# A nanobody on the helices and tail of an ESAT-6-like protein

The surface covered by this nanobody consisted of two helical stretches and the C-terminal tail of an ESAT-6-like protein from Mycobacteriales. The helices offered many charged side chains, especially aspartates, while the tail was largely hydrophobic. All structures were computer models, and effects on binding were predicted by evaluating those interfaces, not measured.

Target sequence: MAKFSVSPDDLAGASRDVRESADRLDDHVRALSARVEALLSGGWRGQAADAFRKDWQEWLDGAHNVIGGLDTTSTLLAHNGRSYAERESANAQELGRAGGPLNI

Starting nanobody: QVKLEESGGGLVQAGRSLRLSCAASEHIIYFYNMGWFRQAPGKERESVAVINLASGSTSYADSVKGRFTISRDNAKKTLYLQMNSLKPEDTAVYYCAARRIRRRDEISWGQGTQVTVSS

Predicted starting complex, target first:
């Protein structure tokens, strides 16, 4: 029978799995976006095309929000895993140095 | 791999304005961090302005804050840099760059466009 407790390694693993799921979803959304943009650029015009473009944009915004939610979940899982293993250590001191000049 | 092509560079008098454009080969909103970088003769390439196209968040080098504005036109798959109040020290080759927000791959670079600011 599995133990009731959750280890820091289990949380780190779940964090990576969630991030990988977000990455796969993003790949699929990007591929779909390329297909939709090809359709829209292929001469389809009129009120139906305009309505579809609006609906497509709304859908794309929603997909992005889902991906963002997965990122938040992944970050929270990683943070909670570190908190169990690294209670005495603050990790905030690396935040201000990571950027330096602007990063892309 | 996204392909990037800059345009809009040239020779301009100090105090004047110039707008750079960067055309992308694919739809960019939600998928890329993008930015403008510049390299003056004998200097290292430095970041000028960056935008996260998913969040819309922007950041600027201190030397250009208040003078330069990064923006985009999603329908045209184009990134812009509006450069106002140009100074001779802004003289450089300007590069457009993109990196996937996810799958932190290698940075894709354009070929560059020369901006020369005369005093």
């Amino acid at each position: 029978m599995a133990k009731f407790s959750v280890s820091p390694d289990d949380l780190a693993g779940a964090s990576r799995d969630v991030r990988e799921s977000a990455d796969r979803l993003d790949d699929h959304v990007r591929a779909l976006s390329a297909r939709v943009e090809a359709l829209l650029s292929g001469g389809w015009r009129g009120q139906a095309a305009d309505a579809f473009r609006k609906d497509w944009q709304e859908w794309l915004d929603g997909a992005h929000n889902v991906i963002g939610g997965l990122d938040t979940t992944s970050t929270l899982l990683a943070h909670n895993g570190r908190s169990y293993a690294e209670r005495e250590s603050a990790n905030a001191q690396e935040l201000g140095r990571a950027g330096g000049p602007l990063n892309i | 791999q996204v392909k990037l092509e800059e345009s809009g560079g040239g020779l301009v008098q100090a105090g004047r304005s110039l707008r750079l454009s960067c055309a992308a080969s694919e739809h960019i909103i939600y998928f890329y961090n993008m930015g403008w970088f510049r390299q003056a003769p004998g200097k290292e390439r430095e970041s000028v302005a960056v935008i996260n196209l998913a969040s819309g968040s922007t950041s600027y080098a201190d030397s250009v804050k208040g003078r330069f504005t990064i923006s985009r036109d999603n329908a045209k798959k184009t990134l812009y840099l509006q450069m106002n109040s140009l100074k001779p020290e802004d003289t450089a080759v300007y590069y457009c760059a993109a990196r996937r927000i996810r799958r932190r791959d290698e940075i894709s670079w354009g070929q560059g466009t020369q901006v020369t600011v005369s005093s």

Residues are numbered sequentially along each chain, without an antibody numbering scheme. Initially, the binder's CDR1 loop lay against target Arg30, Glu37, Leu60 and His64. Arginines in CDR3 formed salt bridges with target Asp23, Asp26, Asp27 and Asp71, and several binder residues gathered around Leu102 and Ile104 of the tail. Each mutant was compared with its parent, the best design up to that point.

## The acidic patches and their surroundings

The first mutant changed alanine 97 to tyrosine and arginine 103 to proline, and was predicted to bind far worse. Binder Ala97 had grazed target Ile104, while Arg103 had rested on Asp23 and paired with Asp27. The mutant could not be placed reliably. Proline removes the charge and constrains the backbone, and tyrosine needs much more room than alanine, so either could have been responsible.

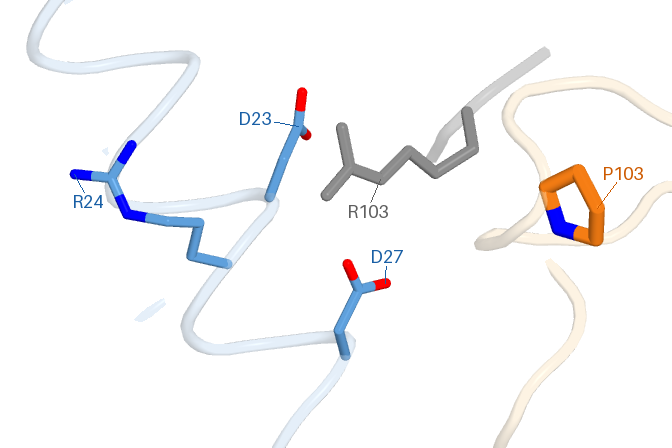
Arginine 103 to proline, overlaid on the parent's pose near target Asp23, Arg24 and Asp27, with the old side chain gray, the new one orange and target residues blue. In every panel, a dashed line is a polar contact in that particular model; the text counts only contacts that most of the models share.

Changing asparagine 33 to alanine and asparagine 52 to arginine gave far better predicted binding. Ala33 kept the contact with target Ile104, and Arg52 formed a salt bridge with target Asp61, where asparagine had found no lasting partner. The binder also shifted: its Tyr32 settled against His64 and Asn65, Tyr30 left Leu60 and Asp61 for Arg30, and His27 left Glu37. The new charge pair is an attractive explanation, although a smaller residue at 33 may also have helped the binder settle. This mutant became the parent.

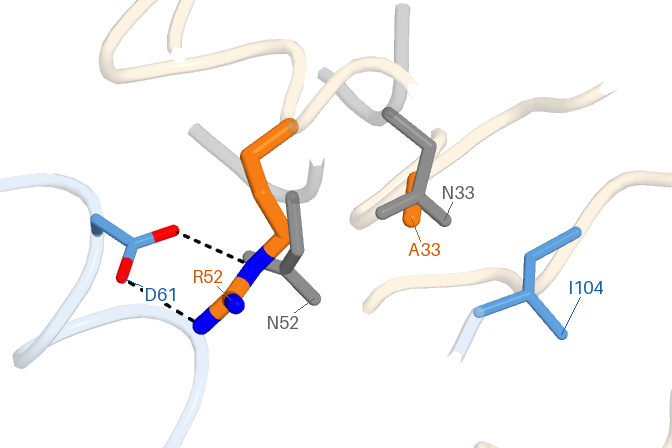
Asparagine 33 to alanine and asparagine 52 to arginine, with target Asp61 and Ile104.

Alanine 54 to aspartate, together with aspartate 105 to threonine, was predicted to bind much worse. Binder Ala54 had nestled against target Leu60 and Asp61, whereas Asp105 had only brushed Thr72. No dependable pose emerged. A carboxylate at 54 would face a hydrophobic side chain and another negative charge, a plausible source of trouble.

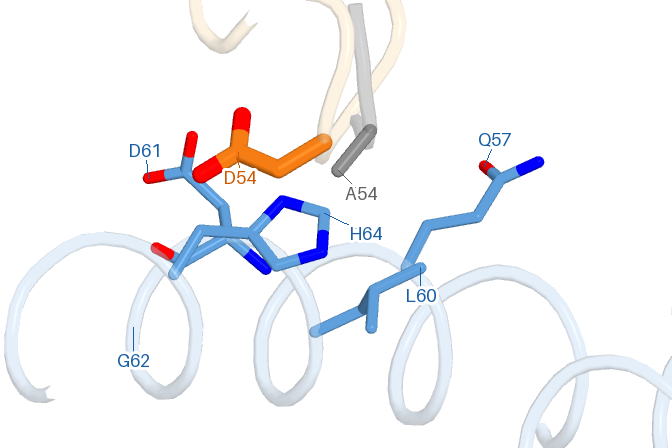
Alanine 54 to aspartate, overlaid on the parent's pose beside target Gln57, Leu60, Asp61, Gly62 and His64.

## Around His64, Asn65 and the tail

With glycine 35 to lysine and arginine 104 to asparagine, predicted binding was again far worse. Binder Gly35 had been just within reach of target Ile104. Binder Arg104 had hydrogen-bonded to the backbone and side chain of Asn65 and lain over Gly68. The mutant's position was uncertain. Asparagine may have been too short to preserve those bonds, or lysine may have crowded the space beside the hydrophobic tail.

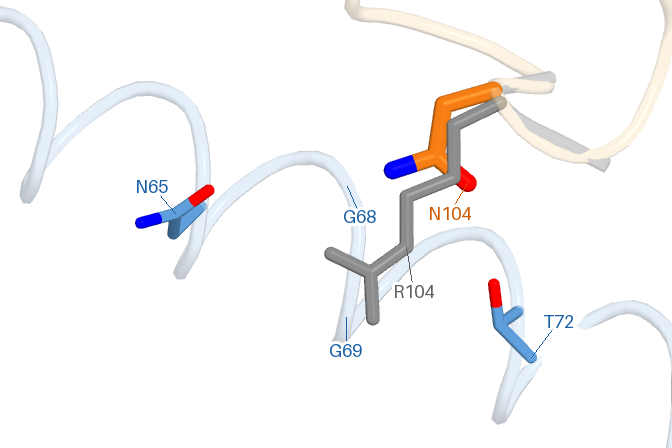
Arginine 104 to asparagine, with target Asn65, Gly68, Gly69 and Thr72.

The mutant carrying tyrosine 30 to tryptophan and isoleucine 101 to alanine was expected to bind far worse. Binder Tyr30 had leaned on target Arg30, and Ile101 had covered His64 and Ile67. The modelling found no convincing arrangement afterwards. Alanine would leave much of that helical patch uncovered, though the bulkier ring at 30 could also have interfered.

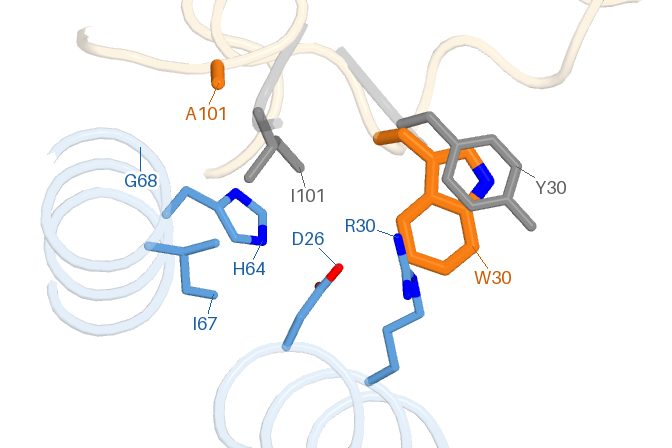
Tyrosine 30 to tryptophan and isoleucine 101 to alanine, overlaid on the parent's pose near target Asp26, Arg30, His64, Ile67 and Gly68.

Valine 50 to threonine and serine 55 to glutamine also brought a large drop in predicted binding. Binder Val50 had touched both Leu102 and Ile104 of the tail, but Thr50 held neither. Gln55, like the serine, only skimmed target Gln57 and Asp61. As the pose moved, binder Ser47 lost Leu102 and Tyr32 lost His64 and Asn65, although Arg104 gained a hydrogen bond to the His64 backbone. Threonine is shaped like valine but has a hydroxyl in place of a methyl, which suggests that the tail preferred a nonpolar partner.

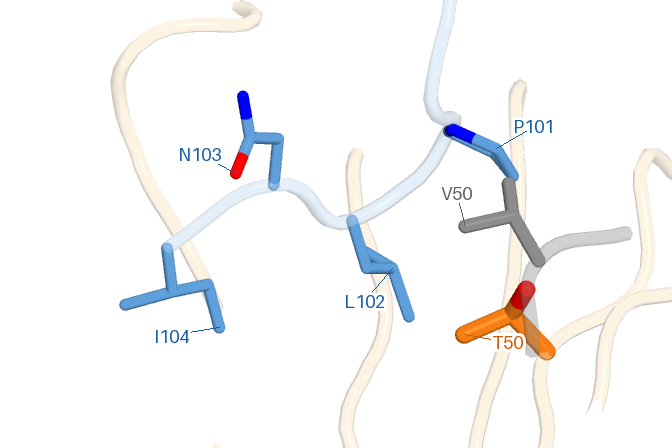
Valine 50 to threonine, beside target Pro101, Leu102, Asn103 and Ile104.

Tyrosine 32 to lysine, paired with isoleucine 101 to phenylalanine, was predicted to bind far worse. Both original residues had contacted target His64, with Tyr32 also reaching Asn65 and Ile101 reaching Ile67. The mutant had no well-defined pose. Lysine lacks tyrosine's flat packing face, and phenylalanine, though hydrophobic, may have been the wrong shape to replace isoleucine.

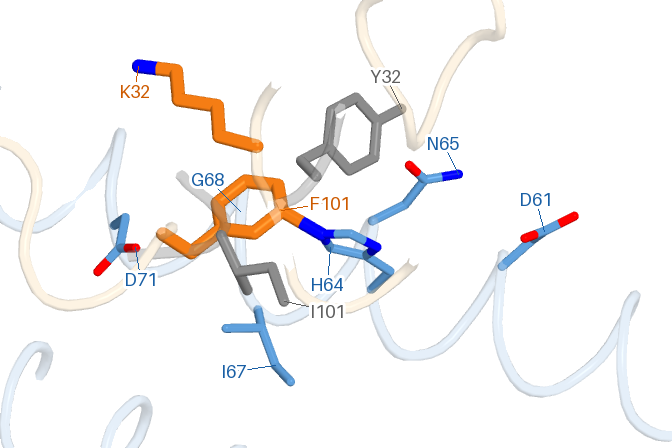
Tyrosine 32 to lysine and isoleucine 101 to phenylalanine, with target Asp61, His64, Asn65, Ile67, Gly68 and Asp71.

## CDR3 across the two helices

Predicted binding fell sharply with methionine 34 to tyrosine and arginine 102 to histidine. Binder Met34 had made only marginal contact with target Ile104. Arg102, however, had spanned both helices, pairing with Asp23, Asp26 and Asp71 and touching Ala22 and Ile67. No reliable complex was obtained. Histidine is shorter and mostly neutral, so it probably could not serve this acidic cluster, while tyrosine at 34 might have disturbed the nanobody's core.

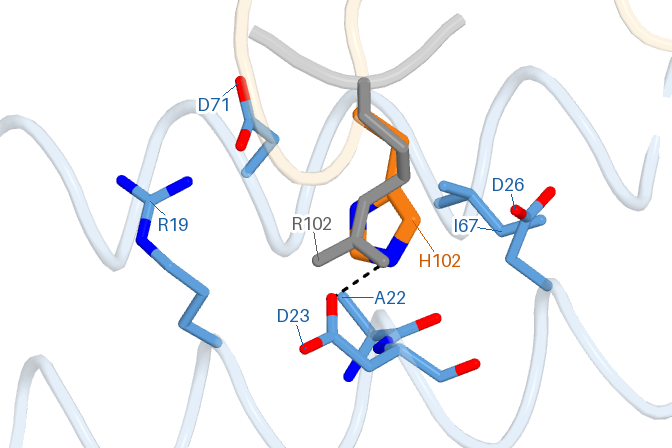
Arginine 102 to histidine, among target Arg19, Ala22, Asp23, Asp26, Ile67 and Asp71.

Alanine 98 to glycine with arginine 104 to leucine was likewise predicted to bind far worse. Binder Ala98 had scarcely met the tail's Ile104, while Arg104 had gripped Asn65. The mutant's placement was unresolved. Leucine's side chain cannot hydrogen-bond, and glycine may have loosened the base of CDR3.

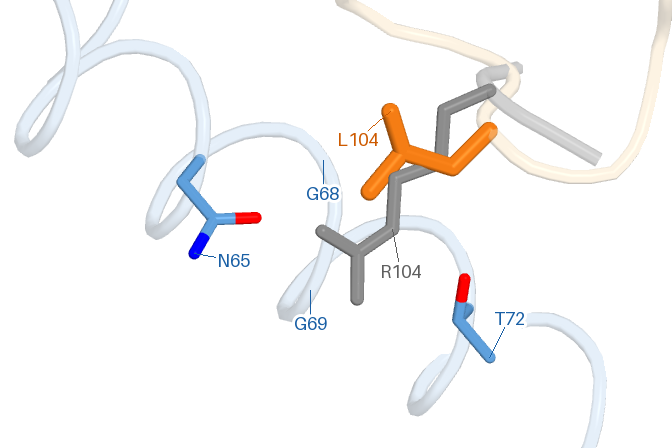
Arginine 104 to leucine, overlaid on the parent's pose near target Asn65, Gly68, Gly69 and Thr72.

Returning arginine 52 to asparagine while changing arginine 102 to glycine made predicted binding much worse. These substitutions removed the side chains that had paired with target Asp61 and with the Asp23, Asp26 and Asp71 cluster, and no trustworthy pose remained. The result fitted a need for positive charge at these sites without showing how much each contributed.

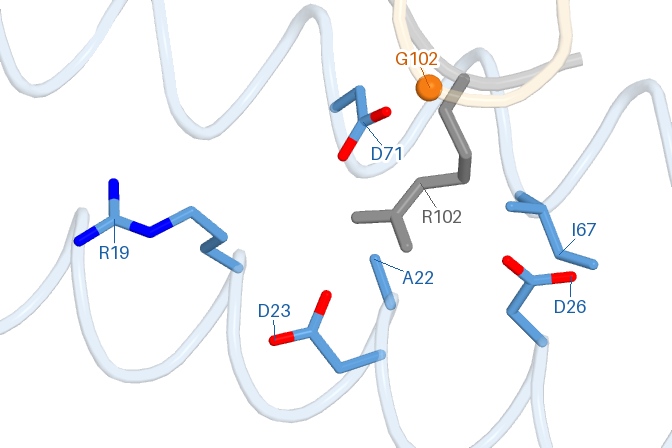
Arginine 102 to glycine, overlaid on the parent's pose among target Arg19, Ala22, Asp23, Asp26, Ile67 and Asp71.

## CDR1 and the flanks of CDR3

The mutant with tyrosine 30 to phenylalanine and aspartate 105 to glutamate was predicted to bind worse. Binder Phe30 still lay against target Arg30, but Glu105 lost the aspartate's faint contact with Thr72. The pose shifted, bringing binder Ile29 onto Glu37 and Leu60, and binder Arg100 near the similarly charged target Arg30. Meanwhile, binder Tyr32 left His64 and Asn65, and Arg104 lost its bond to the Asn65 backbone. These indirect changes may have mattered more than either local one.

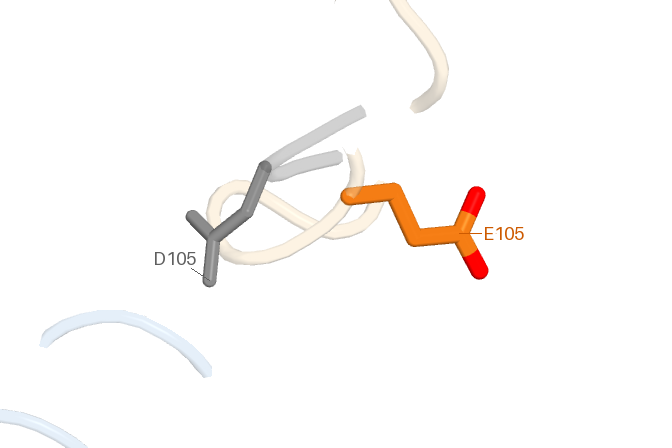
Aspartate 105 to glutamate, with the parent overlaid on the mutant's pose and no target residue near enough to draw.

Tyrosine 30 to leucine and arginine 99 to glutamate together gave far worse predicted binding. Binder Tyr30 had lain on target Arg30, and Arg99 had both touched Ile104 and hydrogen-bonded to its backbone. The mutant could not be positioned with confidence. Because Ile104 ends the target chain, glutamate could have been repelled by its terminal carboxylate, besides being unable to donate a hydrogen bond.

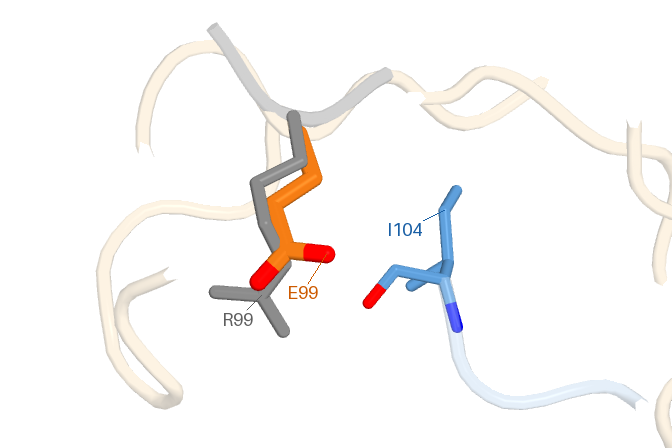
Arginine 99 to glutamate, overlaid on the parent's pose beside target Ile104.

Arginine 52 to tyrosine, combined with alanine 98 to isoleucine, was expected to bind much worse and yielded no settled pose. Tyrosine could not reproduce the salt bridge from binder Arg52 to target Asp61. Isoleucine also added branched bulk where Ala98 had only grazed the tail's Ile104, so crowding was another possibility.

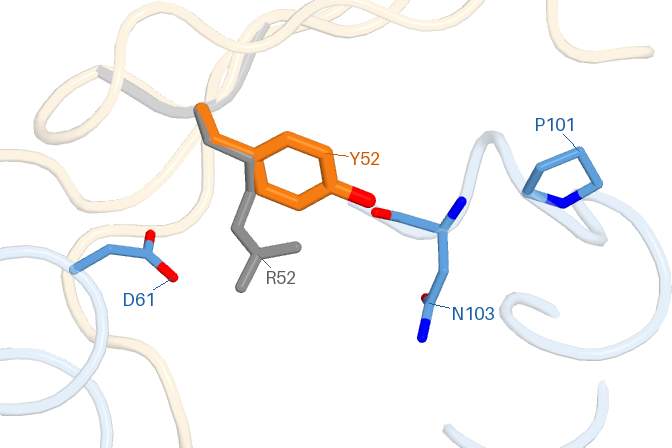
Arginine 52 to tyrosine, overlaid on the parent's pose near target Asp61, Pro101 and Asn103.

Phenylalanine 31 to isoleucine with aspartate 105 to glutamate was predicted to bind better. Neither residue at 31 had a consistent target partner. Binder Glu105 lightly touched Thr75 as well as Thr72, and Arg102 lost its contact with Ile67. These small changes did not explain the gain, and Glu105 had already appeared in a mutant that fared worse, so it could not simply be credited. Both substitutions were carried into the new parent.

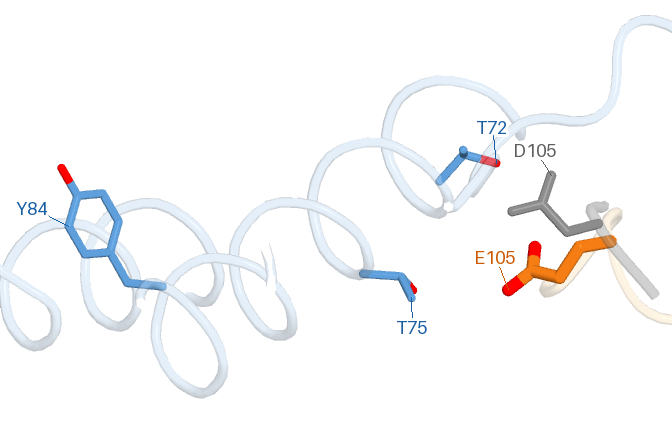
Aspartate 105 to glutamate, with target Thr72, Thr75 and Tyr84.

Tyrosine 30 to arginine and arginine 104 to glycine were predicted to make binding worse. The binder's new Arg30 sat near the target's own Arg30, replacing ring packing with likely repulsion. Gly104 gave up the contacts with target Asn65 and Gly68, while binder Arg102 gained packing against Asp26. A pose survived, so Arg104 was not indispensable for placing the binder.

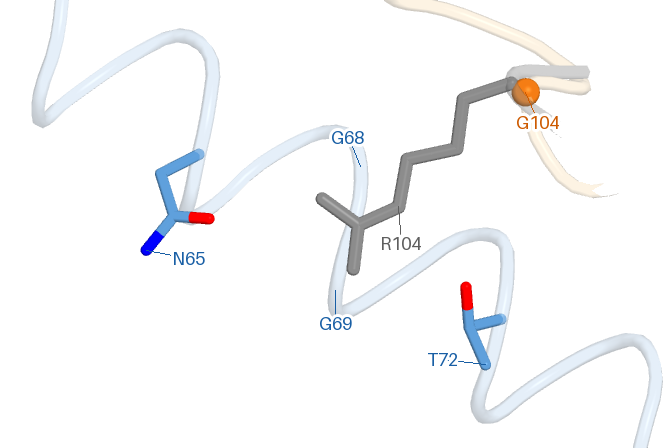
Arginine 104 to glycine, with target Asn65, Gly68, Gly69 and Thr72.

Tyrosine 32 to leucine with arginine 104 to tyrosine was predicted to bind far worse. Binder Tyr32 had covered target His64 and Asn65, and Arg104 had bonded to Asn65 and lain over Gly68. No credible pose was found. Changing both partners of Asn65 at once may have left that part of the helix poorly matched.

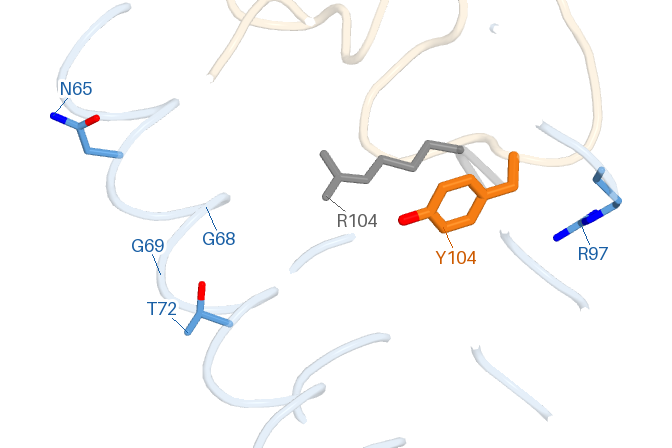
Arginine 104 to tyrosine, with target Asn65, Gly68, Gly69, Thr72 and Arg97.

## The interface as a whole

The best design combined phenylalanine 31 to isoleucine, asparagine 33 to alanine, asparagine 52 to arginine and aspartate 105 to glutamate. It had a confidently modelled interface and was predicted to bind far better than the starting nanobody.

Final nanobody: QVKLEESGGGLVQAGRSLRLSCAASEHIIYIYAMGWFRQAPGKERESVAVIRLASGSTSYADSVKGRFTISRDNAKKTLYLQMNSLKPEDTAVYYCAARRIRRREEISWGQGTQVTVSS

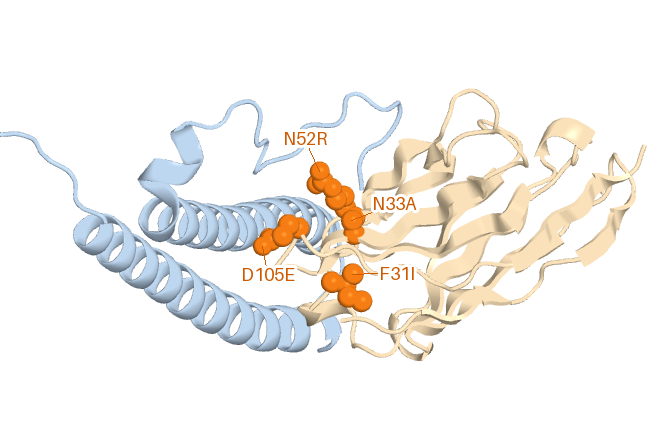
The whole final complex, with the target pale blue, the binder pale orange and side chains differing from the start shown as orange spheres.

Every mutant carried paired substitutions, so the preferences of individual positions remain inferences. On the helices, the predictions favored long, positive side chains: binder Arg102 among target Asp23, Asp26 and Asp71, and Arg52 opposite Asp61. They also favored binder Arg104 as a hydrogen-bond donor to Asn65, Tyr32 and Ile101 around His64, Tyr30 against target Arg30, and a small, neutral Ala54 beside Leu60.

At the tail, the favored arrangement surrounded target Leu102 and Ile104 with nonpolar binder residues, namely Ala33, Phe37, Val50 and Ile107, while Ser47 and Arg99 bonded to the backbone. The predictions argued against negative charge at binder positions 54 and 99, positive charge at 30, polarity at 50, extra bulk at 34, 35, 97 and 98, and removing the arginines that met the target's aspartates.